# Side-chain substitutions in a minibinder against a phage protein

The site on this phage protein poses a problem of mixed chemistry. Its largely helical surface places aliphatic and aromatic side chains beside acidic ones, so a binder has to cover nonpolar surface without stranding charged groups away from water or a partner.

Target sequence, possibly a single domain of the protein: MNIMQFKSLLKSMYEETKQNDPIVANVYIEIGWAVNRLLDNNELSPFDDYDRVEEKIMNEINWKKTHIKEC

Starting minibinder, 75 residues: SSEALARLRRAISRAAVGLIIMRYAGDEEAMRIIREAIREVREELEAEGLEEEEAEEEFYERLLERIVRGLRRRR

Predicted complex (target, then binder):
Amino acid sequence: MNIMQFKSLLKSMYEETKQNDPIVANVYIEIGWAVNRLLDNNELSPFDDYDRVEEKIMNEINWKKTHIKEC
Amino acid sequence: SSEALARLRRAISRAAVGLIIMRYAGDEEAMRIIREAIREVREELEAEGLEEEEAEEEFYERLLERIVRGLRRRR
Repeated sequence: MNIMQFKSLLKSMYEETKQNDPIVANVYIEIGWAVNRLLDNNELSPFDDYDRVEEKIMNEINWKKTHIKEC
Repeated sequence: SSEALARLRRAISRAAVGLIIMRYAGDEEAMRIIREAIREVREELEAEGLEEEEAEEEFYERLLERIVRGLRRRR
């Protein structure tokens, strides 16, 4: 499955949780921000296979937390 | 396919658990809640008699729900 499908599922999971589980919903938003940042920087393509880029996405999630801390 | 969808759902749940653990890593009470949730979900899956592969598919989704419920109760 590709990154476009990953984002679609992530949005669906966010919509299921946004009213009842704000902690989970906020975490889904953070994952979405990480993916969008990589897409905006051309480090991902919507057509990339998720399994090939999973590590890159996980590293970007950690970078977001580290970057905020440095500021 | 439904198998590919399940793998993605598991990956999202696993990422969410990881972010929560990182967010609360310095909070001893939160980490106790997280460790207890891990134990409880494992016990639930074992009690249901799921094969190891099936248990891995459901583990992170159940764990995420249990952790969030535990953290909400602190409020």

The structures and binding outcomes described here are all computed rather than measured. Each variant is made from, and compared with, the template, meaning the best design up to that point. The starting minibinder is the first template.

## I12M

Binder I12, in helix 1, lies against target F6, L9, L10, M13 and Y28. Bearing the I12M substitution, the binder is predicted to bind less strongly, and I12 is kept. The variant has no reliable bound structure, so its contacts are unknown. Methionine is also nonpolar, but its flexible, unbranched chain may fill this cluster less snugly.

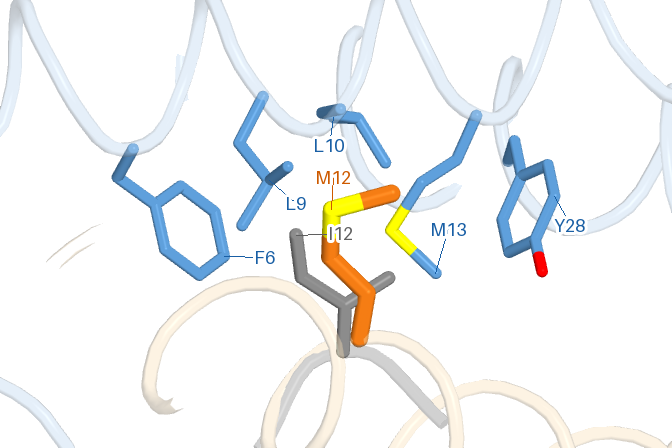
I12M overlaid on the template's pose, with the old side chain in gray, the new one in orange and target F6, L9, L10, M13 and Y28 in blue. Each close-up shows one of several predicted models, with close polar atoms joined by dashes; the text follows the consensus of the predictions, so the two can differ.

## A15G

The methyl group of binder A15, one turn along helix 1, meets target I31 and M58. With A15G, the binder likely ranks below the template, which is retained. Its position on the target is uncertain. Glycine removes the methyl group and tends to destabilize helices, and either effect could be responsible.

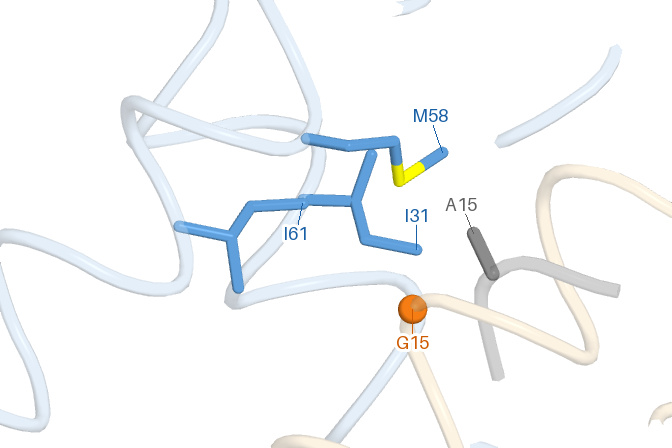
A15G with target I31, M58 and I61.

## I12K

Lysine replaces binder I12 amid target F6, L9, L10, M13 and Y28. With I12K, the modelled hold on the target loosens, and the substitution is dropped. No dependable pose emerges. A plausible cause is the cost of stripping water from a charged amine among residues that offer no countercharge.

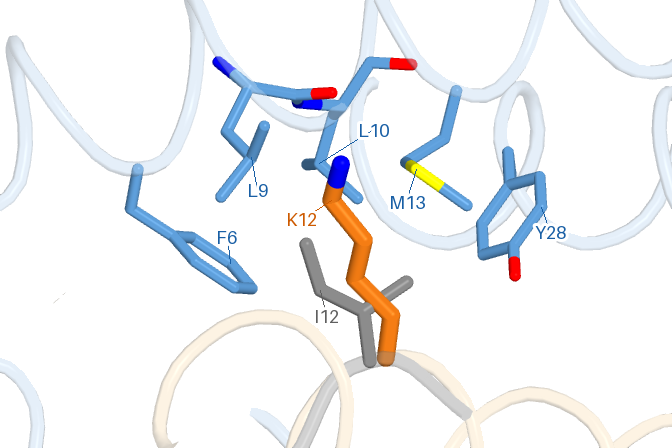
I12K among target F6, L9, L10, M13 and Y28.

## I12V

Valine keeps the β-branch of binder I12 but offers one carbon fewer to the same nonpolar cluster. Carrying I12V, the design is expected to be a weaker binder than the template, so isoleucine stays. Contacts cannot be assigned with confidence, although the shorter side chain may leave a gap.

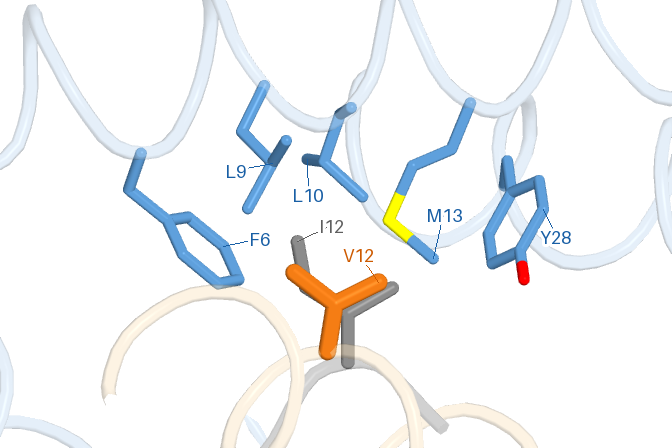
I12V beside target F6, L9, L10, M13 and Y28.

## R9A/R14K/R72L

In binder helix 1, R9 rests on target M13 and R14 forms a salt bridge with target E54. Binder R72, in helix 3, pairs with target D21. Bearing R9A/R14K/R72L, the binder is computed to bind less strongly, and the arginines are kept. The bound arrangement is unresolved. Leucine cannot pair with a carboxylate and alanine offers little packing surface, whereas lysine preserves the charge, but the loss cannot be assigned to any one substitution.

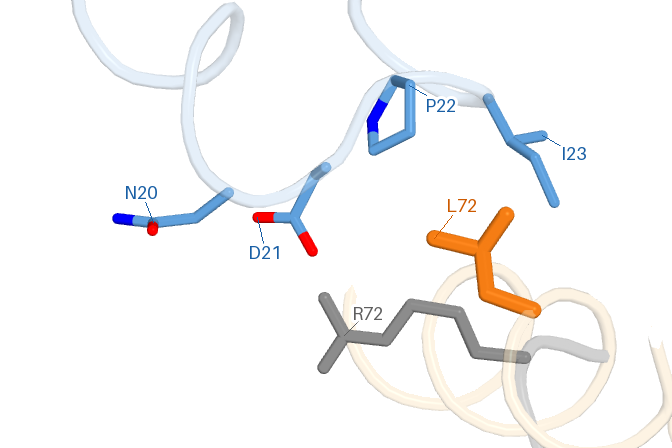
R72L overlaid on the template's pose, with target N20, D21, P22 and I23.

## I12W/L19F/R23F

Aromatic residues replace binder I12 in its nonpolar cluster, binder L19 against target V27, I31 and I61, and binder R23, which pairs with target E30. With I12W/L19F/R23F, the predicted rank falls below the template's, and the variant is set aside. It cannot be placed reliably. The rings may crowd this face of helix 1, and phenylalanine cannot form the salt bridge, but these effects are not separable.

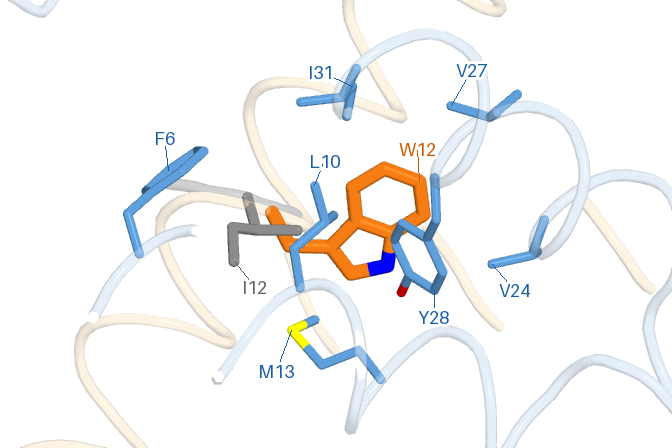
I12W overlaid on the template's pose, with target F6, L10, M13, V24, V27, Y28 and I31.

## I12L

Leucine matches binder I12 in volume but moves the branch point of the side chain that meets target F6, L9, L10, M13 and Y28. With I12L, the computed hold loosens, and the template stands. No trustworthy pose is available. Together with the methionine and valine results, this suggests that the cluster selects for isoleucine's shape as well as its nonpolarity.

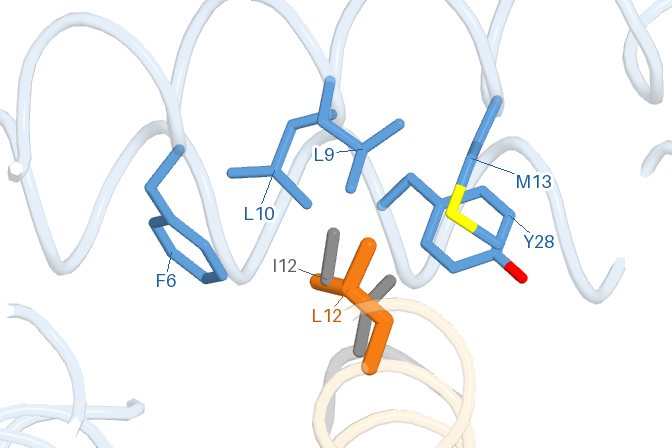
I12L with target F6, L9, L10, M13 and Y28.

## R9S

Serine replaces binder R9, which leans on target M13. Carrying R9S, the design is predicted to be a weaker binder and is not kept. Its contacts are undetermined. Serine, like the alanine tried earlier, may be too short to replace the packing of arginine's long side chain.

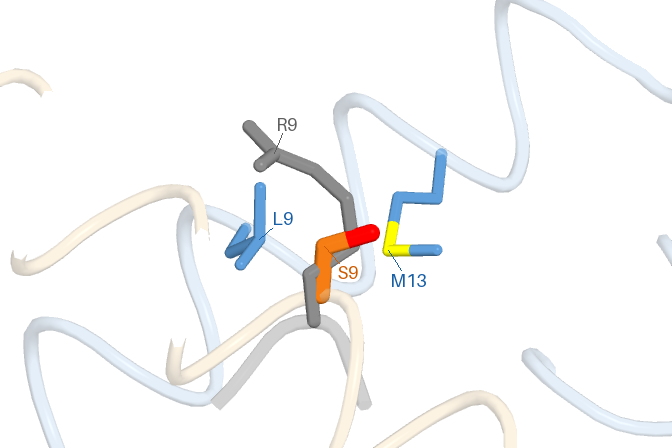
R9S near target L9 and M13.

## L19E

Binder L19 covers target V27, I31 and I61. Bearing the L19E substitution, the binder is expected to bind less strongly, so L19 remains. The modelled complex is too uncertain to interpret. In the template's arrangement, the carboxylate would face nonpolar surface close to target E30, probably incurring both desolvation and repulsion.

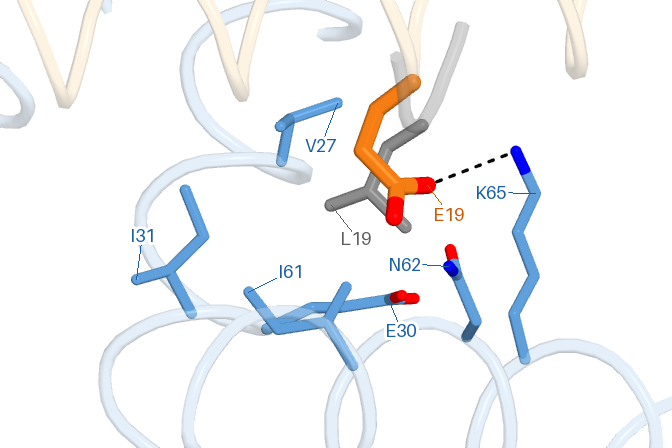
L19E with target V27, E30, I31, I61, N62 and K65.

## A4E/L19D/I20R

Along binder helix 1, A4 touches target M1, L19 covers target V27, I31 and I61, and I20 meets target I23 and V27. With A4E/L19D/I20R, the binder is predicted to rank far below the template and is discarded. No convincing pose is found. Placing charges at several nonpolar contacts is the likely cause, consistent with L19E, although each substitution's share is unknown.

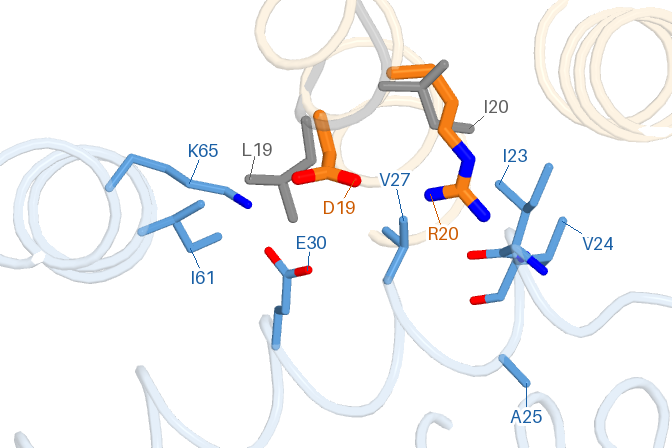
L19D and I20R overlaid on the template's pose, with target I23, V24, A25, V27, E30, I61 and K65.

## A4Y

Binder A4 sits near the start of helix 1, against target M1. With A4Y, the predicted hold loosens, and alanine is retained. The variant lacks a well-defined pose, and the small original contact does not explain the loss.

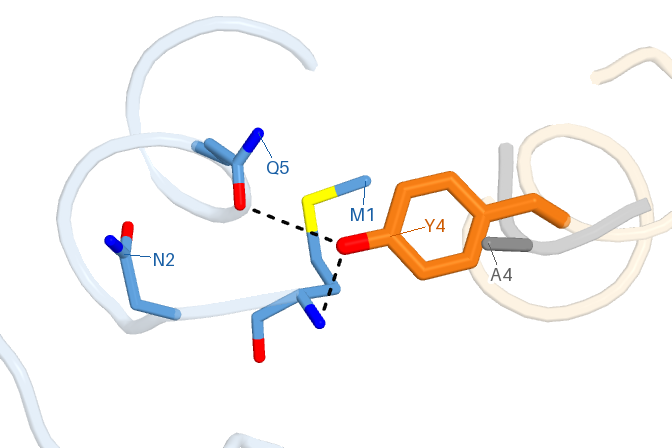
A4Y beside target M1, N2 and Q5.

## L64F

Binder L64 projects from helix 3 onto target V24. Carrying L64F, the design is modelled as a weaker binder, leaving the template in place. The ring's contacts cannot be established, but a larger, rigid side chain may fit this space less well than leucine.

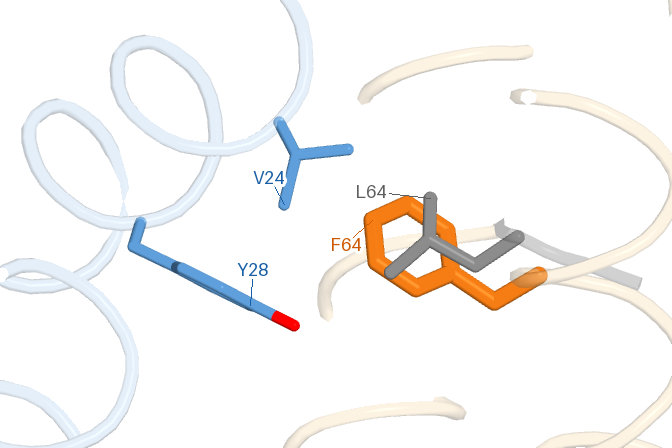
L64F with target V24 and Y28.

## L5W

Binder L5, early in helix 1, contacts target L9. Bearing the L5W substitution, the binder is predicted to bind less strongly, and L5 stays. Without a reliable complex, one can only suggest that the bulky indole is hard to accommodate beside the target's N-terminal residues.

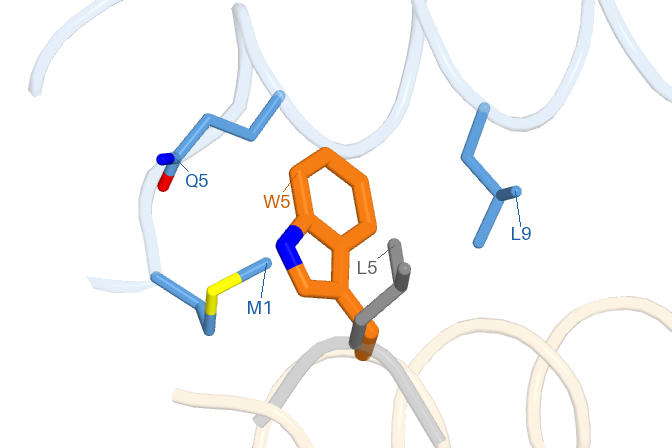
L5W near target M1, Q5 and L9.

## A16V

Binder A16, in helix 1, only grazes target V27, Y28 and I31. With A16V, the expected rank is below the template's, so alanine is kept. The binding geometry is uncertain. Light contact need not mean spare room: valine may push the surfaces apart, and it also favors a helix less than alanine does.

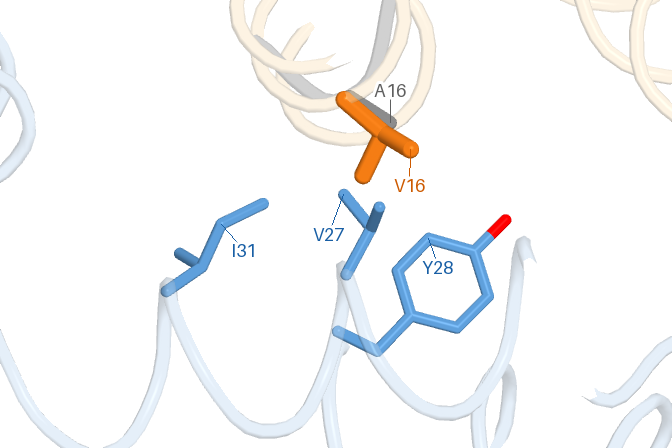
A16V overlaid on the template's pose, with target V27, Y28 and I31.

## L64Q

Glutamine places an amide where binder L64 meets target V24. With L64Q, the modelled hold loosens, and the variant is dropped. No secure pose results. Taken with L64F, this suggests that the position prefers a side chain both nonpolar and moderate in size.

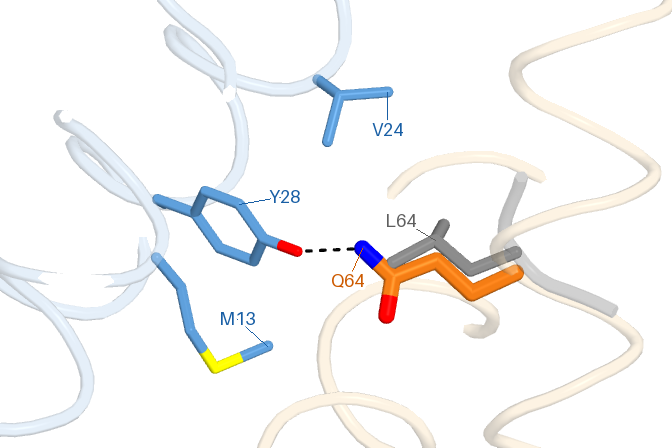
L64Q with target M13, V24 and Y28.

## A11L

Binder A11, in helix 1, touches target Y50. Carrying A11L, the design is predicted to be a far stronger binder, and it becomes the template.

Binder L11 reaches target F6 and E54. Elsewhere, binder R7 gains packing against target Y50, binder L8 against target Q5 and binder R14 against target M58, while binder A4 leaves target M1. Leucine probably fills space that alanine leaves empty, burying more nonpolar surface and seating helix 1 more firmly.

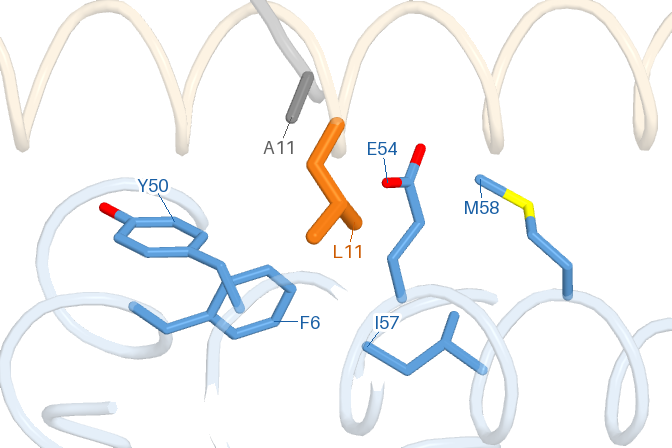
A11L with target F6, Y50, E54, I57 and M58.

## L8M/Y60W/E65F

In the A11L template, binder L8 in helix 1 contacts target M1, Q5, F6 and Y50. In helix 3, binder Y60 lies against target W63, and binder E65 has no persistent target partner. Bearing L8M/Y60W/E65F, the binder is computed to bind more strongly, and all three substitutions enter the template.

Binder M8 keeps target M1, Q5 and F6 but not Y50, binder W60 still meets target W63, and binder F65 now covers target T17, D21 and V24. Binder R10 gains a salt bridge to target E54, and binder L11 and A16 gain packing against target I57 and V27, respectively. Binder R14 loses a backbone hydrogen bond to target W63, binder Y24 loses contact with target I23, and binder R42 loses its hydrogen bond to the backbone of target I68. The added surface under F65 is a plausible contributor, but no variant isolates it.

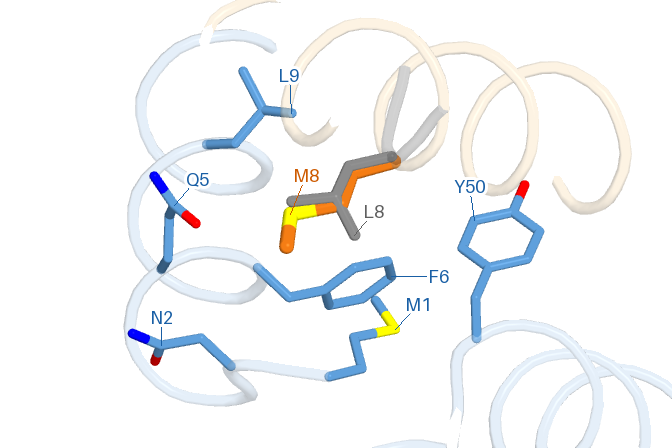
L8M with target M1, N2, Q5, F6, L9 and Y50.

## R75Q

Binder R75, in the C-terminal loop, makes no lasting contact with the target. With R75Q, the binder is predicted to rank alongside the template, which is retained. Q75 likewise has no regular partner, probably explaining why removing this charge matters little.

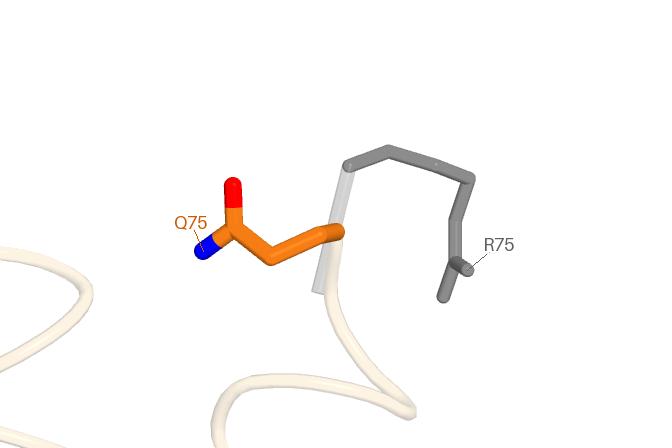
R75Q, with no target residue near enough to be drawn.

## L11I

Binder L11 now lies among target F6, Y50, E54 and I57. With L11I, the computed hold is essentially unchanged, and leucine is kept. I11 retains these contacts except target I57, while binder R7 and R69 lose their salt bridges to target D51 and D21, respectively. Either isomer appears to fill enough of this space, and the lost contacts carry no evident net cost.

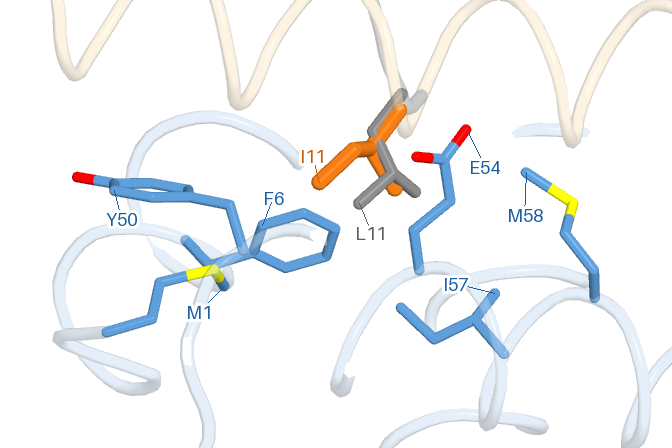
L11I with target M1, F6, Y50, E54, I57 and M58.

## L8M/A11L/Y60W/E65F and the preferences of the site

The best design overall carries L8M/A11L/Y60W/E65F. It has a confidently modelled interface and is predicted to bind far better than the starting minibinder.

Its sequence: SSEALARMRRLISRAAVGLIIMRYAGDEEAMRIIREAIREVREELEAEGLEEEEAEEEFWERLLFRIVRGLRRRR

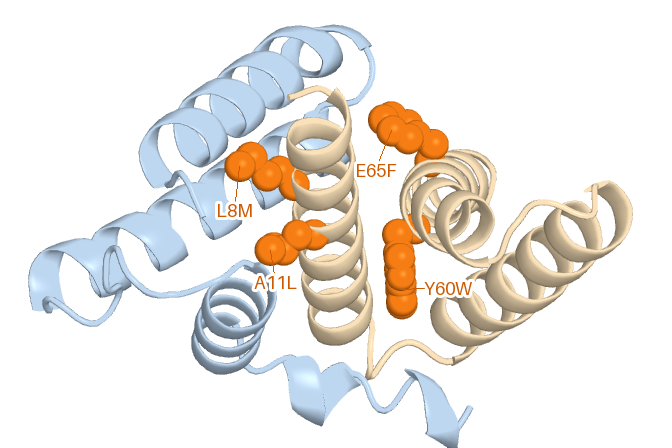
The whole final complex, with the target in pale blue, the binder in pale orange and the side chains changed by L8M/A11L/Y60W/E65F as orange spheres.

The predictions favor a closely fitted nonpolar face on binder helix 1. Position 12 prefers isoleucine, against target F6, L9, L10, M13 and Y28, over every replacement tried. Position 11 benefits greatly from a larger aliphatic residue than alanine, with leucine and isoleucine serving about equally. Alanine is favored at binder positions 15 and 16, and leucine at 19.

On binder helix 3, the favored residue at 64 is leucine, against target V24 and Y28. Binder W60 and F65 are supported only as a set with M8. Binder arginines flank the nonpolar face, with R10 and R14 pairing with target E54, R23 with target E30 and R72 with target D21, although no single salt bridge is shown to be essential.

The predictions argue against charged or polar groups on the binder's nonpolar face, a short side chain at 9, glycine at 15, valine at 16, and the aromatic replacements tried at 4, 5 and 64. Added bulk appears useful where it reaches uncovered target surface and leaves the existing fit intact.